Substitutions in a minibinder against a PemK/MazF family toxin

The target, a type II toxin-antitoxin system PemK/MazF family toxin from Leuconostoc, was represented by this sequence: MADSNKISHMRRWGNRKITLQREYEADCRSTDNKNVLQGGIYNVNFGTNLGKEVDKNRPAIVVSNQQFNNRKNGLIVVAPLTGTLVLKKNGYPKYDYHFVLKKNDYNFLEKDSTIEFNHVRSVSSKRIDSENPYGFVDPSTLNAILDKFKRFFR

The starting design was a 76-residue minibinder: MSREEEIVRRIFRRVSGFSEEELEELADQVEAIADFDPKTREKAIDHVAKRYSRVDRERMKRALREAVREVRELRQ

Backbone model:
């Protein structure tokens, strides 16, 4: 009996997760955890998850503060980017949990992109597939992102 | 306090009157930058320098480069 495409991807991701966990266990005896910088946008492997959860490799912004990022436990908090824009007629985001980054402001993006706060999650740094960030969000924009993120939870 | 944080604090106390909170932030950022490759280090240094805009950008970048260099030397 043949599995659906998503179930097949889930099975392959299961095998990949085992490999990543073995690598994590081998690295625990060293200080060689990958470091990230808050405001950096990285290629993150979200794997294959349930329903409408984010899957696959996506660019994602590191939103956790730097003290948290530098902990030895290898956890970071990220929000994924999507190339899909859902806008009002006036050009602003339709949803309060979206923040748009313009390609004209961030030329490392292929196109205008949306940060989706509703998909924020803690991930292992082992999910970071890029050796380096694609680039950084400038400080004033980063503060606006973090302020909107704070309001998302209030 | 780690030896890396001590390096960062020494260097940045000579640059400006940073608060203790700011020195902690700078140390955390320098420690992360020290792991990047050379091209990414320069981009990250510029990013961090922009966060402390009350200090001259080039002076801030020189201090960050010094701090990153000393931290990398300590790790060798």
């Amino acid at each position: 009996m043949a599995d659906s495409n998503k179930i097949s991807h889930m099975r392959r991701w299961g095998n990949r997760k085992i490999t990543l966990q073995r690598e994590y266990e081998a690295d625990c005896r060293s200080t060689d955890n990958k470091n990230v910088l808050q405001g950096g946008i990285y290629n993150v492997n979200f794997g294959t998850n349930l329903g409408k959860e984010v899957d696959k490799n996506r660019p994602a912004i590191v939103v956790s503060n730097q003290q948290f990022n530098n902990r030895k436990n290898g956890l970071i908090v990220v929000a994924p980017l999507t190339g899909t824009l859902v806008l009002k007629k006036n050009g602003y985001p339709k949803y309060d949990y979206h923040f748009v980054l313009k390609k004209n402001d961030y030329n490392f993006l292929e196109k205008d992109s949306t940060i989706e706060f509703n998909h924020v999650r803690s991930v292992s740094s082992k999910r970071i597939d890029s050796e380096n960030p694609y680039g950084f969000v400038d400080p004033s924009t980063l503060n606006a992102i973090l302020d909107k993120f704070k309001r998302f939870f209030r | 306090m780690s030896r890396e944080e001590e390096i960062v604090r020494r260097i940045f106390r000579r640059v400006s009157g940073f608060s203790e909170e700011e020195l902690e932030e700078l140390a955390d950022q320098v420690e992360a930058i020290a792991d990047f490759d050379p091209k990414t280090r320069e981009k990250a240094i510029d990013h961090v320098a922009k966060r402390y805009s009350r200090v001259d950008r080039e002076r801030m970048k020189r201090a960050l480069r010094e701090a990153v260099r000393e931290v990398r030397e300590l790790r060798q």

The site combined a hydrophobic patch, formed by target Leu37, Pro133, Phe136 and Pro139, with polar neighbors. The binder's second helix set Asp28 against target Gln66 and Gln67. In the following loop, binder Phe36 lay on target Leu37 and Pro133, while binder Asp37 hydrogen-bonded to target Asn132. The third helix covered target Phe136 and Pro139.

All structures and binding changes here were computed for each variant, not measured. Each step modified the best design so far, called the baseline, and was compared with it.

In the first step, Phe36Lys, Asp37Thr and Val48Leu left the binder's predicted hold on the target far looser. No reliable bound arrangement emerged. Putting a charge where a ring had covered target Leu37 and Pro133 was a plausible cause, although the hydrogen bond to target Asn132 was also at risk.

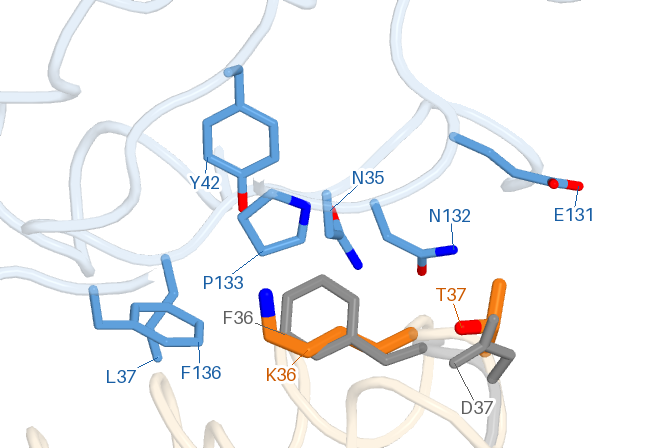
Phe36Lys and Asp37Thr overlaid on the earlier pose near target Leu37, Asn132 and Pro133, with old side chains gray, new ones orange and target residues blue. Here and below, any dashes link polar atoms that lie close in one sampled model; the text counts only contacts that most of the models share.

Glu31Pro, Ala32Gly and Val48Tyr made the design bind far worse in the prediction. The original residues had only grazed the target, and the variant could not be placed with confidence. Proline and glycine both destabilize helices, so the damage may have been to the binder's own fold.

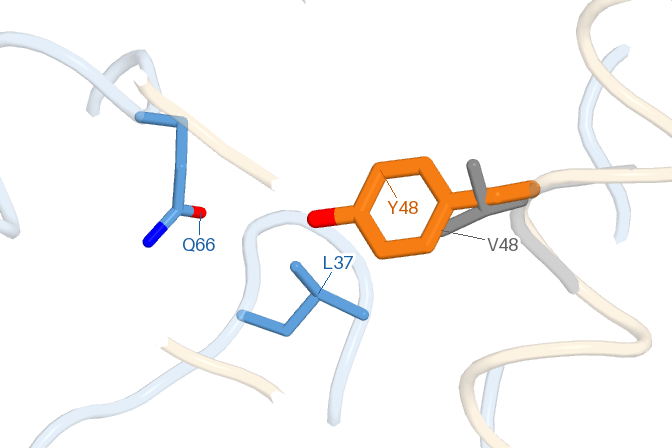
Val48Tyr overlaid on the earlier pose near target Leu37 and Gln66.

With Asp28Leu, Ala32Val and Asp35Glu, predicted binding improved. Binder Leu28 kept the aspartate's contacts, including a backbone hydrogen bond to target Asn70, and added packing against that residue. Binder Val32 rested on target Lys34 through Leu37, where alanine had made little contact. The longer Glu35 of the binder exchanged contact with target Asn35 for a salt bridge to target Lys34. Any of these could have helped, and all three entered the baseline.

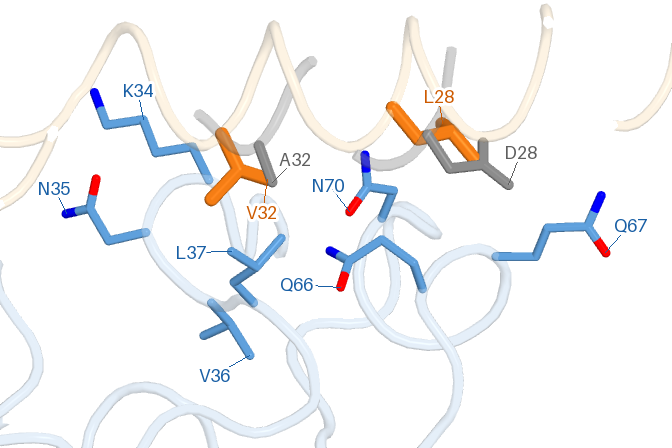
Ala32Val and Asp28Leu with target Lys34 through Leu37, Gln66, Gln67 and Asn70.

Under Asp37Asn and Ala44Arg, modelled binding was far worse, with no dependable pose. Binder Ala44 had sat against target Phe136, perhaps leaving no room for arginine, and the neutral amide may have been a poorer partner for target Asn132.

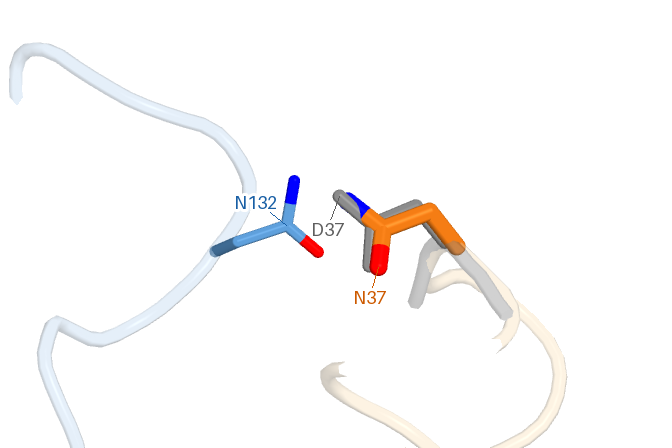
Asp37Asn overlaid on the earlier pose beside target Asn132.

Val32Met, Glu35Asp and Phe36Leu greatly loosened the predicted hold. The new contacts could not be established. Methionine may have been too long for the valine's space, aspartate too short to reach target Lys34, or leucine too small to cover target Leu37 and Pro133.

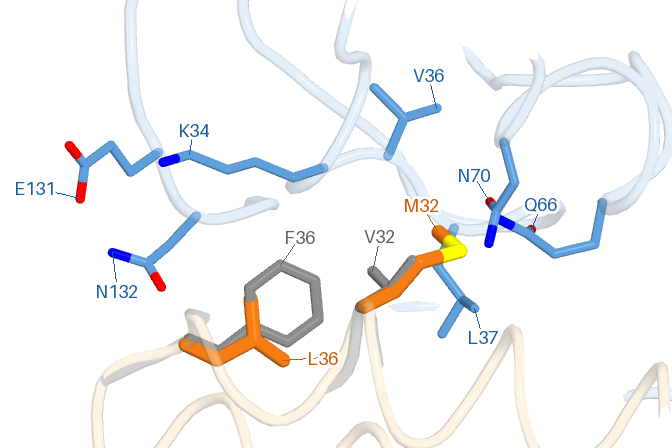
Val32Met and Phe36Leu overlaid on the earlier pose near target Lys34, Val36 and Leu37.

Asp37Glu and Thr40Pro were predicted to make the design bind far worse, and its position became uncertain. The replaced residues had engaged target Asn132 and Pro133. A longer acid and a more constrained backbone could each have disturbed this junction between the binder's loop and third helix.

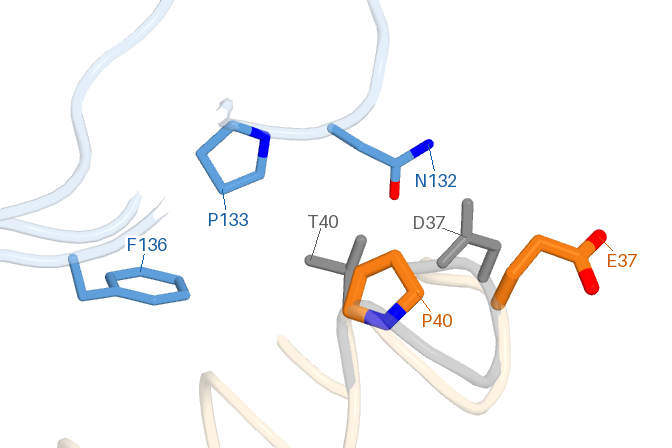
Asp37Glu and Thr40Pro overlaid on the earlier pose near target Asn132, Pro133 and Phe136.

With Val32Thr, Phe36Trp and Ala44Ser, computed binding weakened sharply, leaving no trustworthy complex to inspect. Two substitutions put hydroxyls where nonpolar side chains had met target Leu37 and Phe136, and the other enlarged the loop's ring. Either added polarity or crowding might have been responsible.

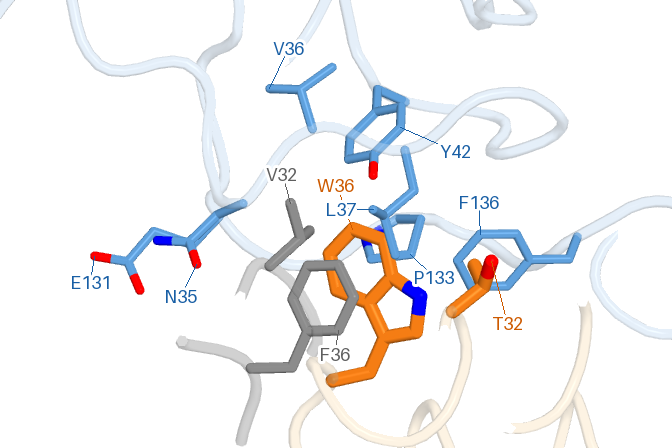
Phe36Trp and Val32Thr with target Asn35, Leu37, Pro133 and Phe136.

Under Thr40Asn and Lys43Phe, predicted binding was much worse. Binder Thr40 had packed against target Asn132 and Pro133, and binder Lys43 against target Phe136. Two neighboring phenylalanines can stack, but no convincing pose supported such a pairing here, and the cause of the loss remained unresolved.

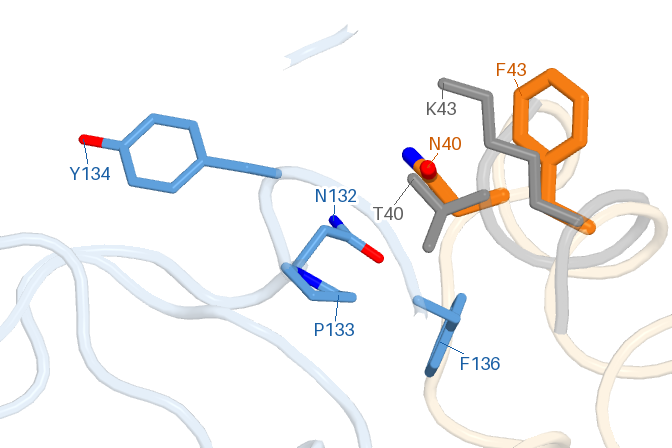
Thr40Asn and Lys43Phe with target Asn132, Pro133, Tyr134 and Phe136.

Phe36His and Ala44Gly left the modelled hold far looser and the binder without a clear placement. Histidine is more polar than phenylalanine, and glycine lacks the methyl that had touched target Phe136, so both probably offered less to the hydrophobic patch.

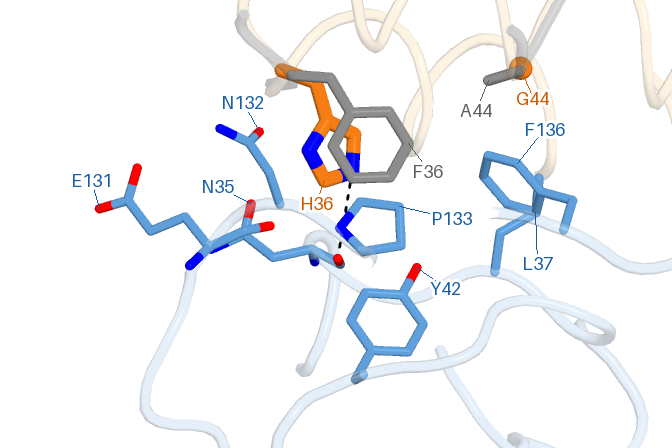
Phe36His and Ala44Gly with target Leu37, Pro133 and Phe136.

Leu28Tyr and Arg51Gln made the design bind worse in the model. Binder Tyr28 retained the leucine's contacts, and binder Glu25 gained one with target Gln66. However, binder Gln51 only brushed target Pro139, against which the longer arginine had packed. That loss may have contributed, though the tyrosine could have shared the blame.

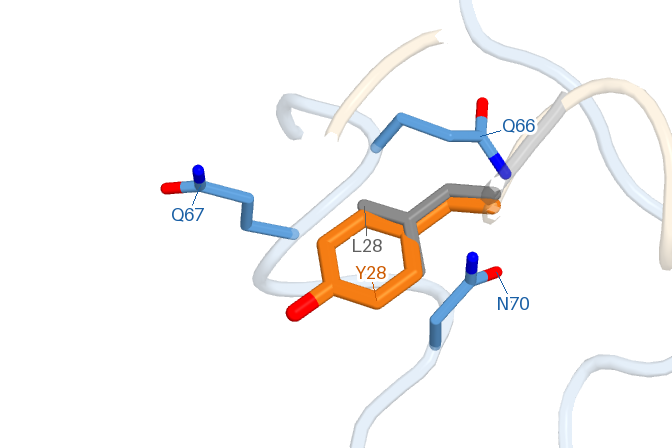
Leu28Tyr with target Gln66, Gln67 and Asn70.

With Glu35Phe, Phe36Tyr and Asp37Leu, predicted binding fell steeply, and no reliable complex formed. The two acids had supplied the salt bridge to target Lys34 and a side-chain hydrogen bond to target Asn132. Hydrocarbon side chains could provide neither.

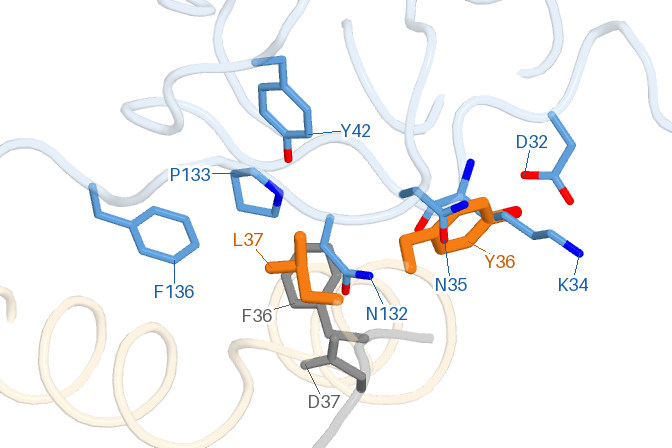
Phe36Tyr and Asp37Leu overlaid on the earlier pose near target Asn35, Asn132 and Pro133.

Under Glu31Asp and Val32Ser, computed binding was far worse. Binder position 31 remained marginal to the interface. Binder Ser32 replaced the valine's packing with hydrogen bonds to target Gln66 and the backbone of target Lys34 and Val36. Polar groups must give up water to form such bonds, which may explain why they did not compensate.

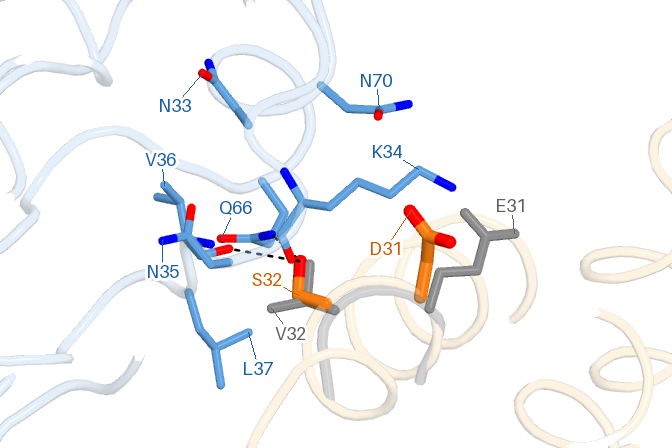
Val32Ser and Glu31Asp with target Lys34, Val36, Leu37 and Gln66.

Leu28Tyr and His47Tyr tightened the predicted hold. Binder Tyr47 lost the histidine's hydrogen bond to the backbone of target Val137 but kept the one to target Gln38, and extended its packing from target Phe136 to Leu37 and Pro139. Binder Tyr28 now hydrogen-bonded to the backbone of target Asn33, and binder Lys50 gained a salt bridge with target Asp138. Since Leu28Tyr had earlier appeared in a poorer variant, the broader coverage by Tyr47 was the likelier benefit. Both substitutions joined the baseline.

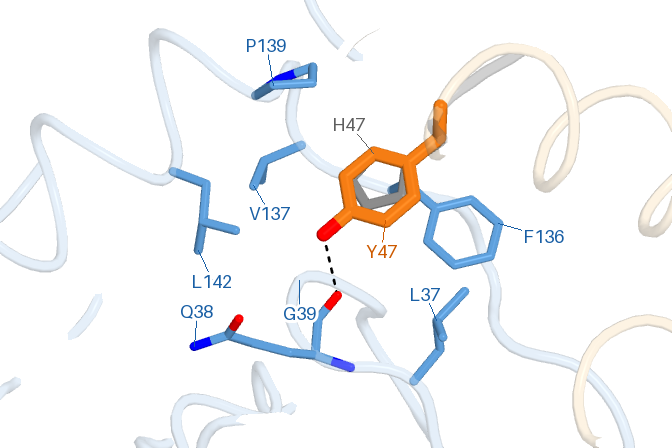
His47Tyr with target Leu37, Gln38, Phe136, Val137 and Pro139.

Glu35Leu and Phe36Gln were predicted to make the design bind much worse. Its pose was uncertain, but the chemistry suggested two mismatches: a nonpolar residue beside target Lys34, and an amide where a ring had covered target Pro133 and Phe136.

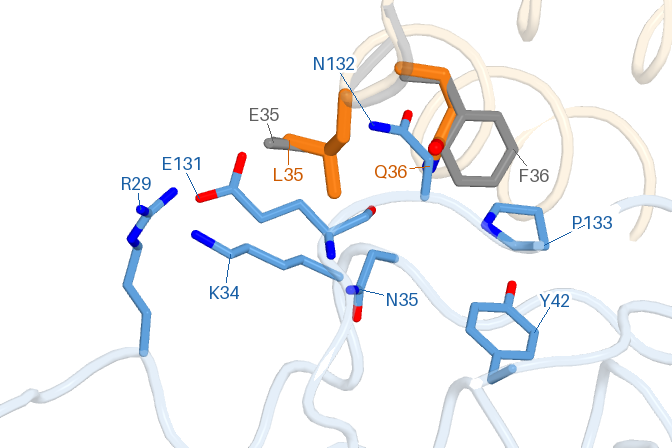
Phe36Gln and Glu35Leu overlaid on the earlier pose near target Lys34, Asn35 and Pro133.

With Tyr28Phe, Asp37Met and Tyr47Asp, modelled binding weakened greatly, and the new contacts could not be trusted. The substitutions removed side-chain partners for target Asn33 and Asn132 and replaced a ring on the hydrophobic patch with a short acid. Their separate costs were unknown.

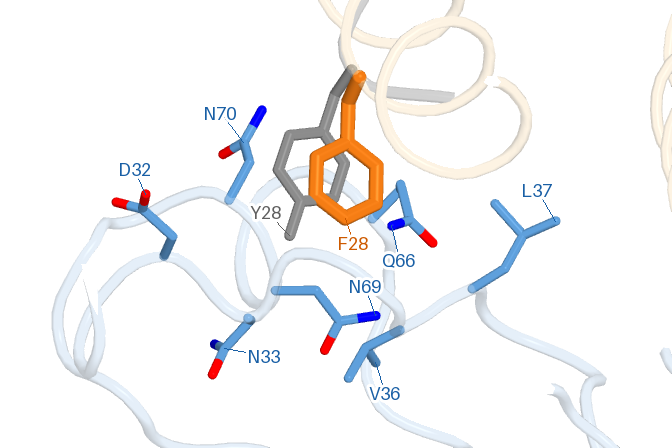
Tyr28Phe overlaid on the earlier pose near target Asn33, Gln66, Asn69 and Asn70.

Under Gly17Asp and Tyr28Leu, predicted binding was better. Binder Leu28 gave up the bond to target Asn33 but recovered packing on target Gln67 and the backbone hydrogen bond to target Asn70. Binder position 17, in a loop, had no consistent target contact before or after, so any contribution from it was presumably indirect. Both substitutions were carried forward.

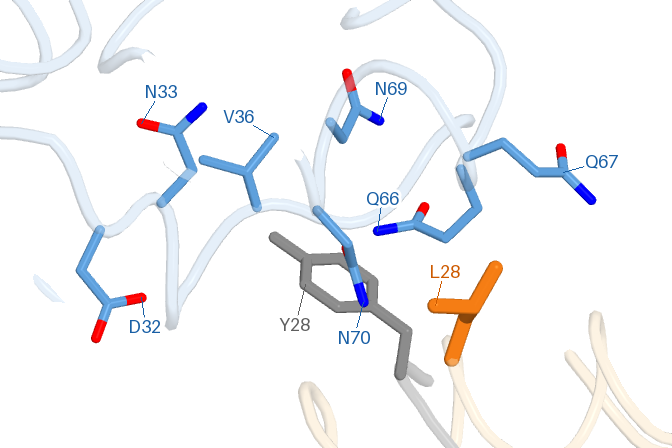
Tyr28Leu with target Asn33, Gln66, Gln67 and Asn70.

Gln29Phe, Thr40Asn and Lys43Val left the computed hold far looser. Binder Phe29 added contact with target Gln66, and binder Val43 still met target Phe136, but binder Asn40 lost target Pro133. The loop also suffered: binder Phe36 left target Phe136, and binder Asp37 lost its packing and backbone hydrogen bond with target Asn132. Binder Arg75 also approached the like-charged target Lys34. Both variants containing Thr40Asn fared badly, suggesting that threonine helped seat the loop.

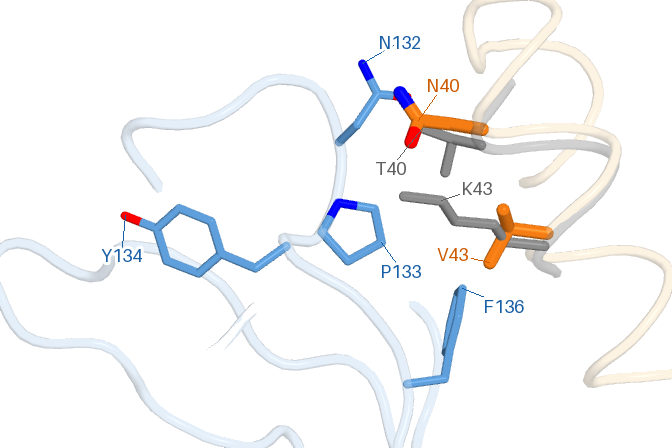
Thr40Asn and Lys43Val with target Asn132, Pro133, Tyr134 and Phe136.

The best design overall carried Gly17Asp, Asp28Leu, Ala32Val, Asp35Glu and His47Tyr. It had a confidently modelled interface and was predicted to bind far better than the start. Its sequence was: MSREEEIVRRIFRRVSDFSEEELEELALQVEVIAEFDPKTREKAIDYVAKRYSRVDRERMKRALREAVREVRELRQ

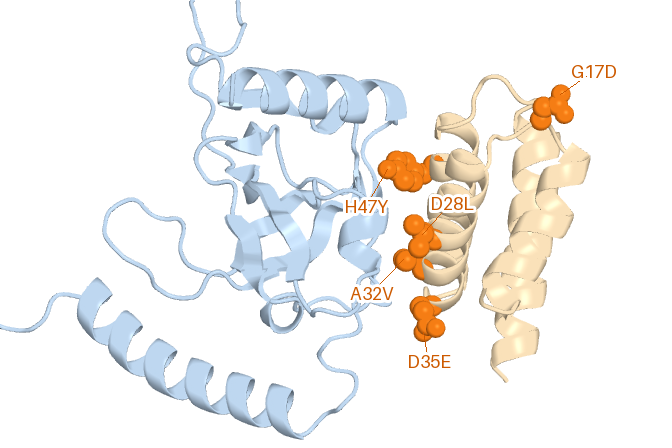
The final complex, with the target pale blue, the binder pale orange and side chains that differ from the start as orange spheres.

For this target, the predictions favored nonpolar packing flanked by well-placed polar partners. On the binder's second helix, that meant Leu28 against target Gln66, Gln67 and Asn70, a compact Val32 against target Lys34 through Leu37, and Glu35 within reach of target Lys34. On the third helix, they favored a small Ala44 and the long Lys43 on target Phe136, an aromatic Tyr47 spanning target Leu37, Phe136 and Pro139, and Arg51 beside target Pro139.

Between these regions, the predictions favored keeping binder Phe36, Asp37 and Thr40 around target Asn132 and Pro133. Every variant that altered one of them did far worse, although none was changed alone. With the same caution, the results argued against polar replacements for the binder's nonpolar packing residues, against bulk at position 44, and against introducing proline or glycine into the contacting helices.